# Substitutions in a minibinder directed at a DUF1330 protein

The surface covered by the binder, on a DUF1330 domain-containing protein from an Acidimicrobiaceae bacterium, comprised a helical face, adjoining strand residues and a loop. It mixed hydrophobic side chains with several arginines. All structures and binding outcomes described here came from computation, and none was measured.

Target sequence: MLNLLAFNGDDGRAAYGRYGAVASKTVAARGGSAIFIGAVTDPTSNWDSVVLVYYPRRAAYLDMQRDQAYLDVIPERTAGLRARLLYPFALPEADVAPTLTAADTEVFEIELVHSPNPAHVLEPTTPDHVVLDLPAGGPGLVTDQPWDHLRVALYPSAESATASQRATTSTNPDGNTVLRLVIQPAASL

Starting binder sequence: MTKEQKIEKLKEIYEEYKDSKEAVLALLFTFAVENFNLYEEIKKIIDKEPKEIFEIILKLAEKQ

This is the structural model for those sequences.
Amino acid sequence: MLNLLAFNGDDGRAAYGRYGAVASKTVAARGGSAIFIGAVTDPTSNWDSVVLVYYPRRAAYLDMQRDQAYLDVIPERTAGLRARLLYPFALPEADVAPTLTAADTEVFEIELVHSPNPAHVLEPTTPDHVVLDLPAGGPGLVTDQPWDHLRVALYPSAESATASQRATTSTNPDGNTVLRLVIQPAASL
Amino acid sequence: MTKEQKIEKLKEIYEEYKDSKEAVLALLFTFAVENFNLYEEIKKIIDKEPKEIFEIILKLAEKQ
Repeated sequence: MLNLLAFNGDDGRAAYGRYGAVASKTVAARGGSAIFIGAVTDPTSNWDSVVLVYYPRRAAYLDMQRDQAYLDVIPERTAGLRARLLYPFALPEADVAPTLTAADTEVFEIELVHSPNPAHVLEPTTPDHVVLDLPAGGPGLVTDQPWDHLRVALYPSAESATASQRATTSTNPDGNTVLRLVIQPAASL
Repeated sequence: MTKEQKIEKLKEIYEEYKDSKEAVLALLFTFAVENFNLYEEIKKIIDKEPKEIFEIILKLAEKQ
């Protein structure tokens, strides 16, 4: 499950932190984990943070939603966020959680891609840096548009991620769209 | 999304995933909480069957 997060200021970030402290335990009790967590580096972005959460099965996700401890902290999540994206992506081969690790200077870049023509899927911006490429795992739960792929790339520095970015800023005749975010890894939100 | 678009999406989720109890329940509960703020109502219906849960969520969403 991909989460893009925009906080209601410092109070919203604190409220989301209280939610996350409980939610992380409920996820872990069911064999789930964070694949990565981080802060969006671009201060002009509409997004503050990214969390990619692994659930071993849909049943683990459902069982978490039935947990009373989780239900009791949902209001803090809702109050903490001014905006969010909530979108499922599938791990095609995994019963094992991928954990993405980064050295102290390394960063992630994510690409969300919509390619409405399945015969012409937009290629990764930097294929040699891609460490995960995940197809959509179901309907977008909170989103303004459909997304078909989540791609995660690893760069040796924020400068190298910025230098190698290609901004595709216009829609093309096929209607392809891309959202790119450079992410400073963190142990927690 | 508008209220009408959210309701249409809720119906699409149920029809597409109704053959998998675990999948449809996970999607219905998340969608109801995130798009309609129905977290108190979900607590009361969490043990019901998928069709009944969908009908309750739909009725509550239409009333908002």

The 64-residue binder initially laid its second helix across target R58, Y61 and L62 and against the target loop bearing P139 and L141. A script chose the substitutions, applying each set to the working design, meaning the best obtained up to that point.

## Design 1: Y17V and E34S

The first design combined Y17V and E34S, which were predicted to worsen binding greatly. No reliable complex emerged. Binder Y17, in helix 1, had rested against target P139, while E34, in helix 2, had formed salt bridges with target R77 and R84. Serine, short and uncharged, presumably could not replace those bridges, although valine may also have contributed.

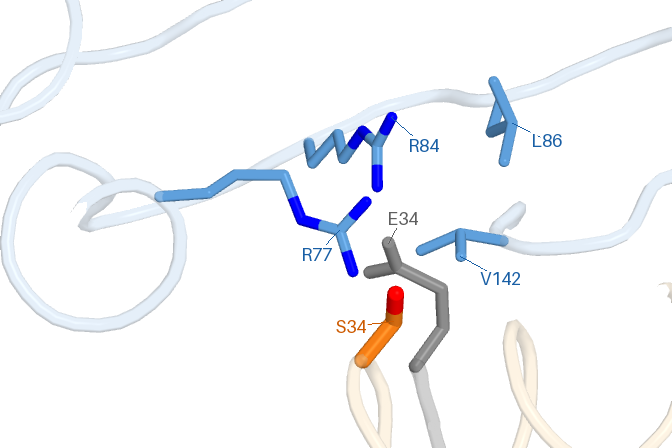
E34S beside target R77, R84, L86 and V142, with the old side chain gray, the new one orange and target residues blue. The close-ups each come from a single predicted structure, whose polar contacts are dashed; only those that persist from model to model count as bonds in the text.

## Design 2: L27I, T30M and F31Y

The variant carrying L27I, T30M and F31Y was predicted to bind more tightly than the starting binder. The pose shifted around these helix 2 residues. Position 27 exchanged target L141 for R58 while keeping P139, and Y31 settled against target L141, which phenylalanine had only grazed. M30 gave up threonine's hydrogen bonds to target Y61 and Q65 but still lay against Y61 and L141. Better hydrophobic packing may have outweighed the lost bonds, and all three substitutions entered the working design.

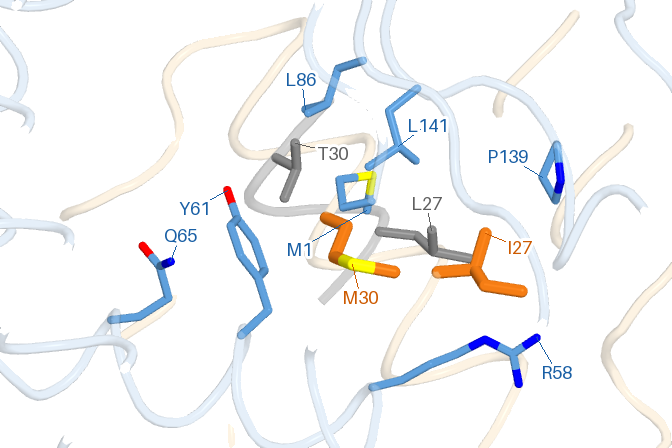
T30M and L27I near target R58, Y61, Q65, P139 and L141.

## Design 3: Y39T, K43E and K51E

With Y39T, K43E and K51E, the binder was expected to bind much as before. The smaller T39, in the loop after helix 2, kept target Q65 but lost L71, I74 and a hydrogen bond to R77. In helix 3, E43 left target Q68 and L71 for a salt bridge with R66, perhaps compensating. Position 51, in helix 4, had no persistent contact either way. The working design was retained.

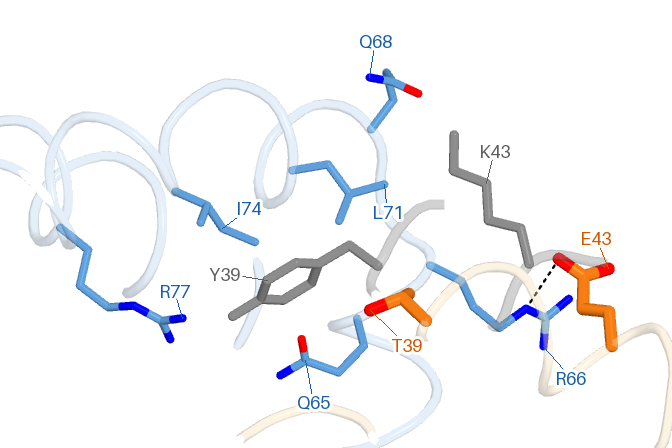
Y39T and K43E near target Q65, R66, Q68, L71, I74 and R77.

## Design 4: A23W, I27Y and M30A

Modelling suggested that A23W, I27Y and M30A hindered recognition of the target. In helix 2, W23 gained contact with target R58, while Y27 left R58 and reached P88 and G138. A30 still touched target Y61 and L141, but a methyl group probably filled that space less well than methionine. The set was discarded.

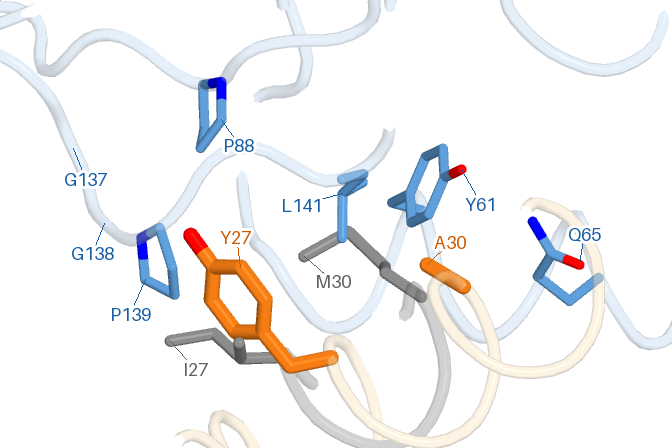
I27Y and M30A near target Y61, P88, G138, P139 and L141.

## Design 5: M30I, E34K and Y39F

Next came M30I, E34K and Y39F, which sharply worsened predicted binding. The complex could not be placed with confidence. Lysine put a positive charge where glutamate had paired with target R77 and R84, making repulsion a plausible cause. However, position 30 also became β-branched, and position 39 lost the hydroxyl suited to bonding with target R77.

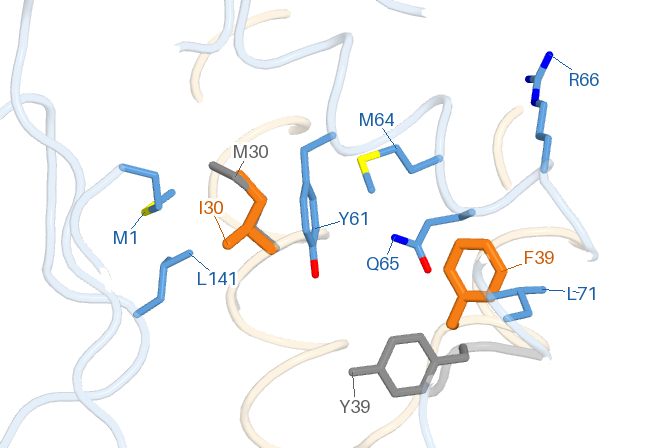
Y39F and M30I laid onto the earlier design's pose, near target Y61, Q65, L71 and L141.

## Design 6: A26E and K43Q

The A26E and K43Q variant was predicted to bind far more tightly than the working design. E26, in helix 2, kept alanine's contact with target R58 and added L62, while Q43 moved from target Q68 and L71 to R66. Binder M30 also gained target R58 and L62. Although neither new residue formed a salt bridge, the more negative net charge may have suited this arginine-rich face. Both substitutions were carried forward.

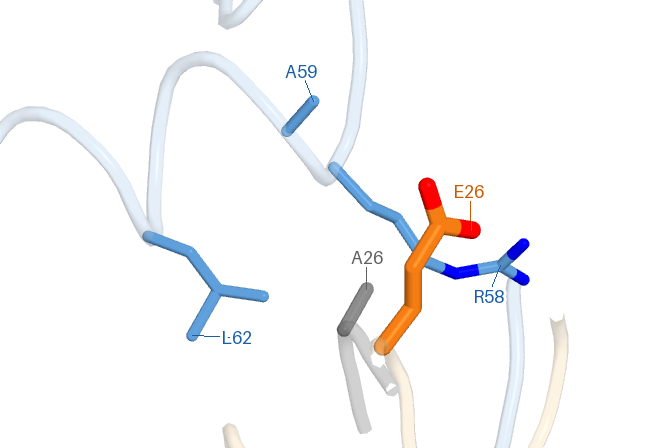
A26E beside target R58, A59 and L62.

## Design 7: V33M, Y39L and Q43K

With V33M, Y39L and Q43K, the binder was expected to bind less avidly. M33, in helix 2, added target L62 to its contact with Q65, but binder F29 lost L62. L39 relinquished target I74 and the hydrogen bond to R77, and K43 placed a positive charge against target R66, possibly an unfavorable pairing. None was kept.

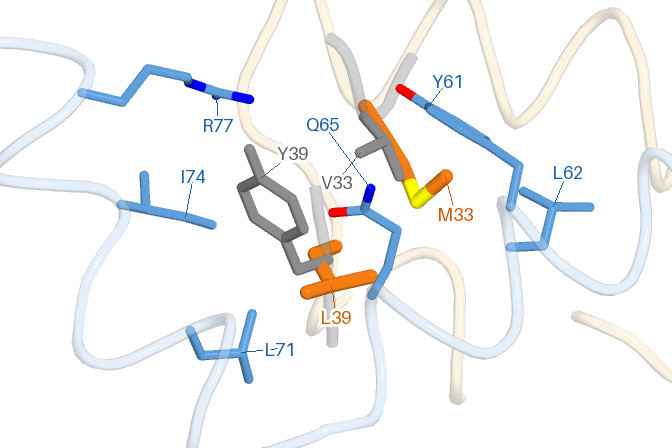
Y39L and V33M near target L62, Q65, L71, I74 and R77.

## Design 8: E26M and F29Q

The model indicated that E26M and F29Q impaired recognition. Both helix 2 positions kept their partners, target R58 and L62, and Q29 even added a hydrogen bond to target R66. Removing an acid near R58, or an aromatic ring from L62, may have cost more than that bond returned.

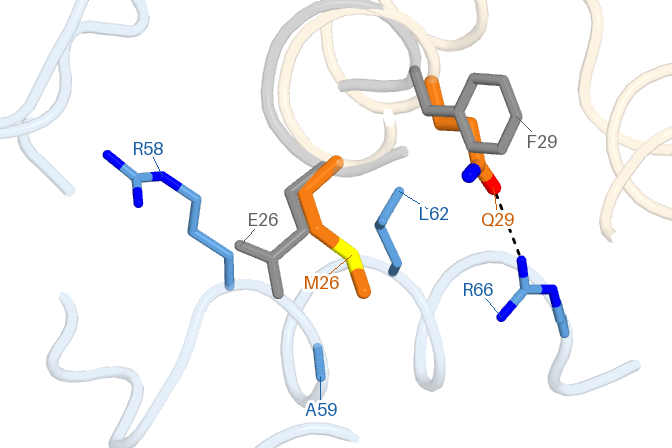
E26M and F29Q near target R58, A59, L62 and R66.

## Design 9: M1Q and K9D

The pair M1Q and K9D worsened predicted binding. The binder's first residue only brushed target T143 and D144 in either form, and position 9, in helix 1, lost a marginal contact with target P139. These small changes did not explain the decline.

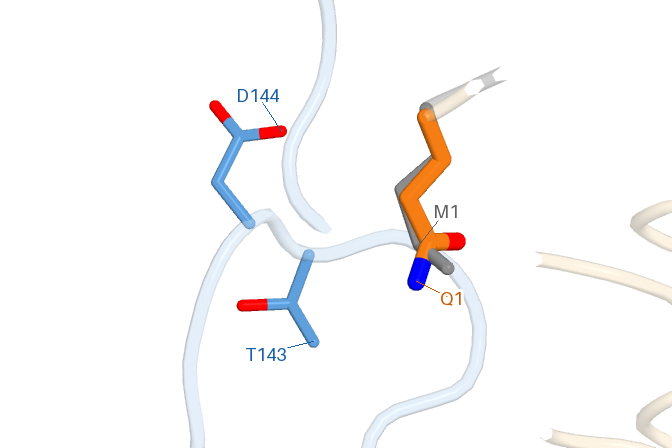
M1Q near target T143 and D144.

## Design 10: I45V

The I45V variant was predicted to bind about as tightly as the working design. Neither side chain at this helix 3 position made lasting contact with the target, consistent with the loss of a methyl group mattering little. Isoleucine was retained.

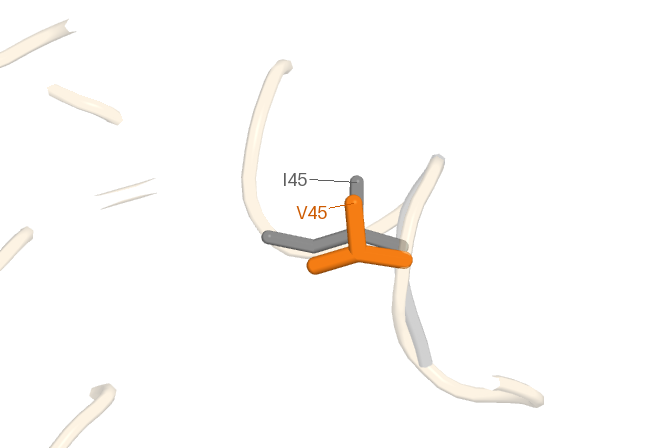
I45V, with no target residue close enough to be drawn.

## Design 11: E26M and V33T

With E26M and V33T, the modelled binding was much less avid. M26 added target A59 to R58 and L62, and T33 gained a hydrogen bond to target Q65, while binder I27 lost target R58. The contacts scarcely accounted for so large a decline, though the recurrence of E26M in a weaker design suggested that the acid mattered.

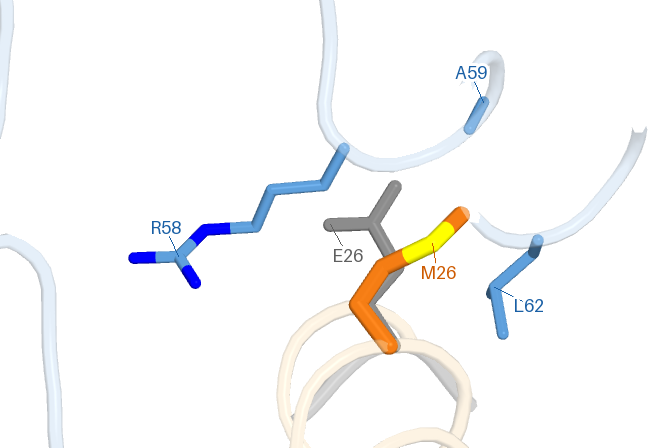
E26M beside target R58, A59 and L62.

## Design 12: E34W

Modelling suggested that E34W alone severely hindered recognition. No dependable binding arrangement was found. Glutamate had hydrogen-bonded to target Y61, bridged R77 and R84, and touched L86 and L141. A bulky, neutral indole presumably could neither fit this site nor satisfy its charges.

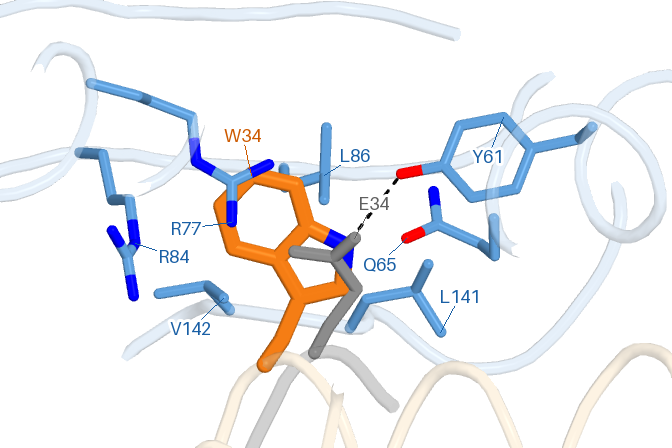
E34W near target Y61, R77, R84, L86 and L141.

## Design 13: Y31F and E34D

The substitutions Y31F and E34D greatly worsened predicted binding. Again the pose was unresolved. Aspartate preserved the charge but may have been too short to engage target R77 and R84. Phenylalanine at position 31, beside target L141, had been compatible with the starting complex, making E34D the likelier cause.

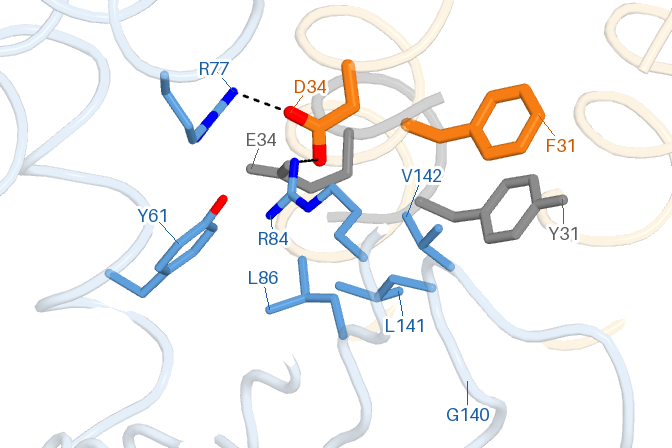
E34D and Y31F near target Y61, R77, R84 and L141.

## Design 14: A23E

The A23E variant was predicted to bind more tightly than the working design. Alanine at this helix 2 position had made no sustained contact, whereas glutamate lay against target R58 and formed a salt bridge with it. That pairing probably explained the gain, and A23E joined the working design.

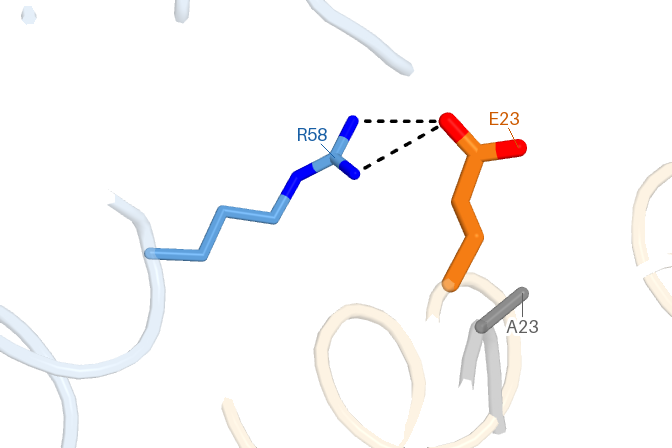
A23E beside target R58.

## Design 15: E26F, M30L and Q43E

With E26F, M30L and Q43E, the binder was expected to hold the target less avidly. F26 added target A59, and E43 formed a salt bridge with target R66. However, L30 lacked methionine's contact with target R58, and binder E23 and I27 also lost their packing against it. Looser enclosure of R58 may have prevailed, despite a new salt bridge to it from binder E22.

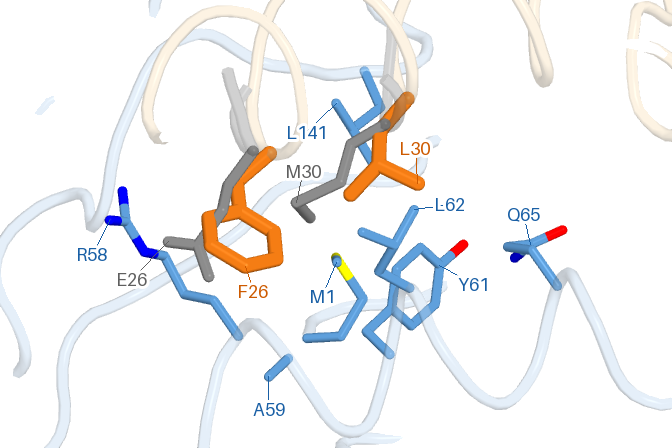
M30L and E26F near target R58, A59, Y61, L62 and L141.

## Design 16: I13L, Y31H and Y39F

The model indicated that I13L, Y31H and Y39F strongly hindered recognition. L13, in helix 1, still met target P139, and H31 still met target L141, but F39 lost the hydrogen bond to target R77. Binder E23 and I27 disengaged from target R58, although E26 gained a salt bridge there. Since design 3 had tolerated losing the R77 bond, that loss was unlikely to be the whole explanation.

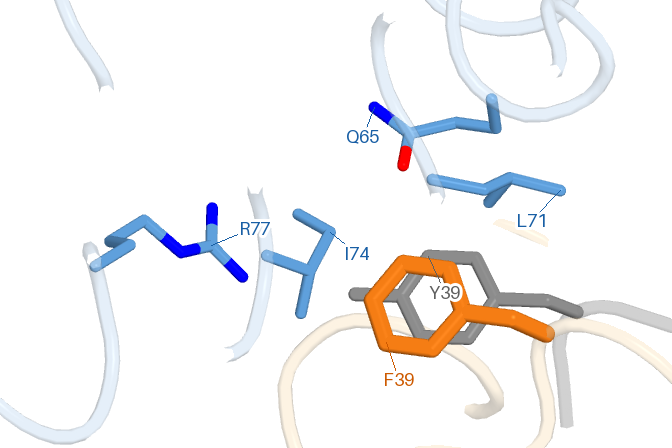
Y39F near target Q65, L71, I74 and R77.

## Design 17: M1K and Y31L

The pair M1K and Y31L worsened predicted binding. K1 remained peripheral, near target T143 and D144, and L31 still touched target L141. Binder K9 gained hydrogen bonds to the target loop backbone, while I27 lost target R58. Leucine may have covered L141 less well than tyrosine, but the contacts left the cause uncertain.

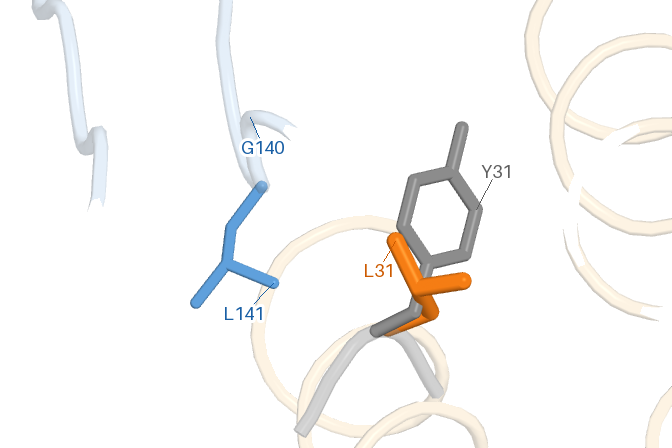
Y31L beside target G140 and L141.

## What the predictions favored

Design 14 was the best overall, carrying A23E, A26E, L27I, T30M, F31Y and K43Q. Its interface was modelled with confidence, and its predicted binding far exceeded that of the starting binder.

Final binder sequence: MTKEQKIEKLKEIYEEYKDSKEEVLEILFMYAVENFNLYEEIQKIIDKEPKEIFEIILKLAEKQ

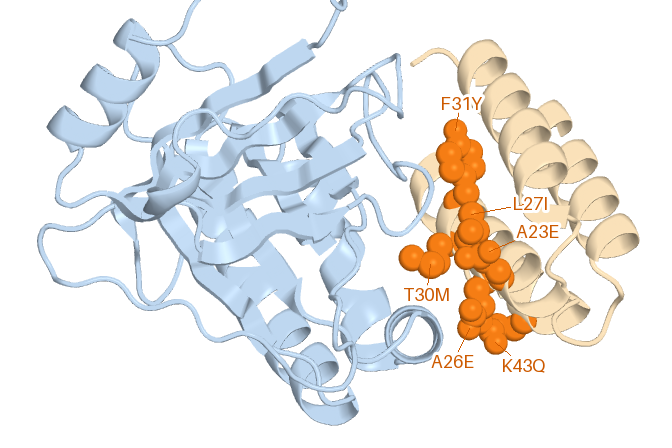
The final complex, with the target pale blue, the binder pale orange and side chains that differ from the start as orange spheres.

The predictions favored acidic residues facing the target's arginines: glutamate at binder position 34 for R77 and R84, and at 23 and probably 26 for R58. Between these sites they favored hydrophobic packing, with binder I27, F29, M30 and Y31 covering target P139, L62, Y61 and L141. Binder I13 and Y17 flanked target P139, N35 bonded to the target L141 backbone, V33 and Y39 met target Q65, and neutral Q43 lay against target R66. Most of these preferences rested on combined substitutions, with only positions 23 and 34 supported in isolation.

The predictions argued most strongly against replacing E34, even with aspartate. More tentatively, they disfavored hydrophobic residues at 26, departures from methionine at 30 or tyrosine at 31, and lysine at 43.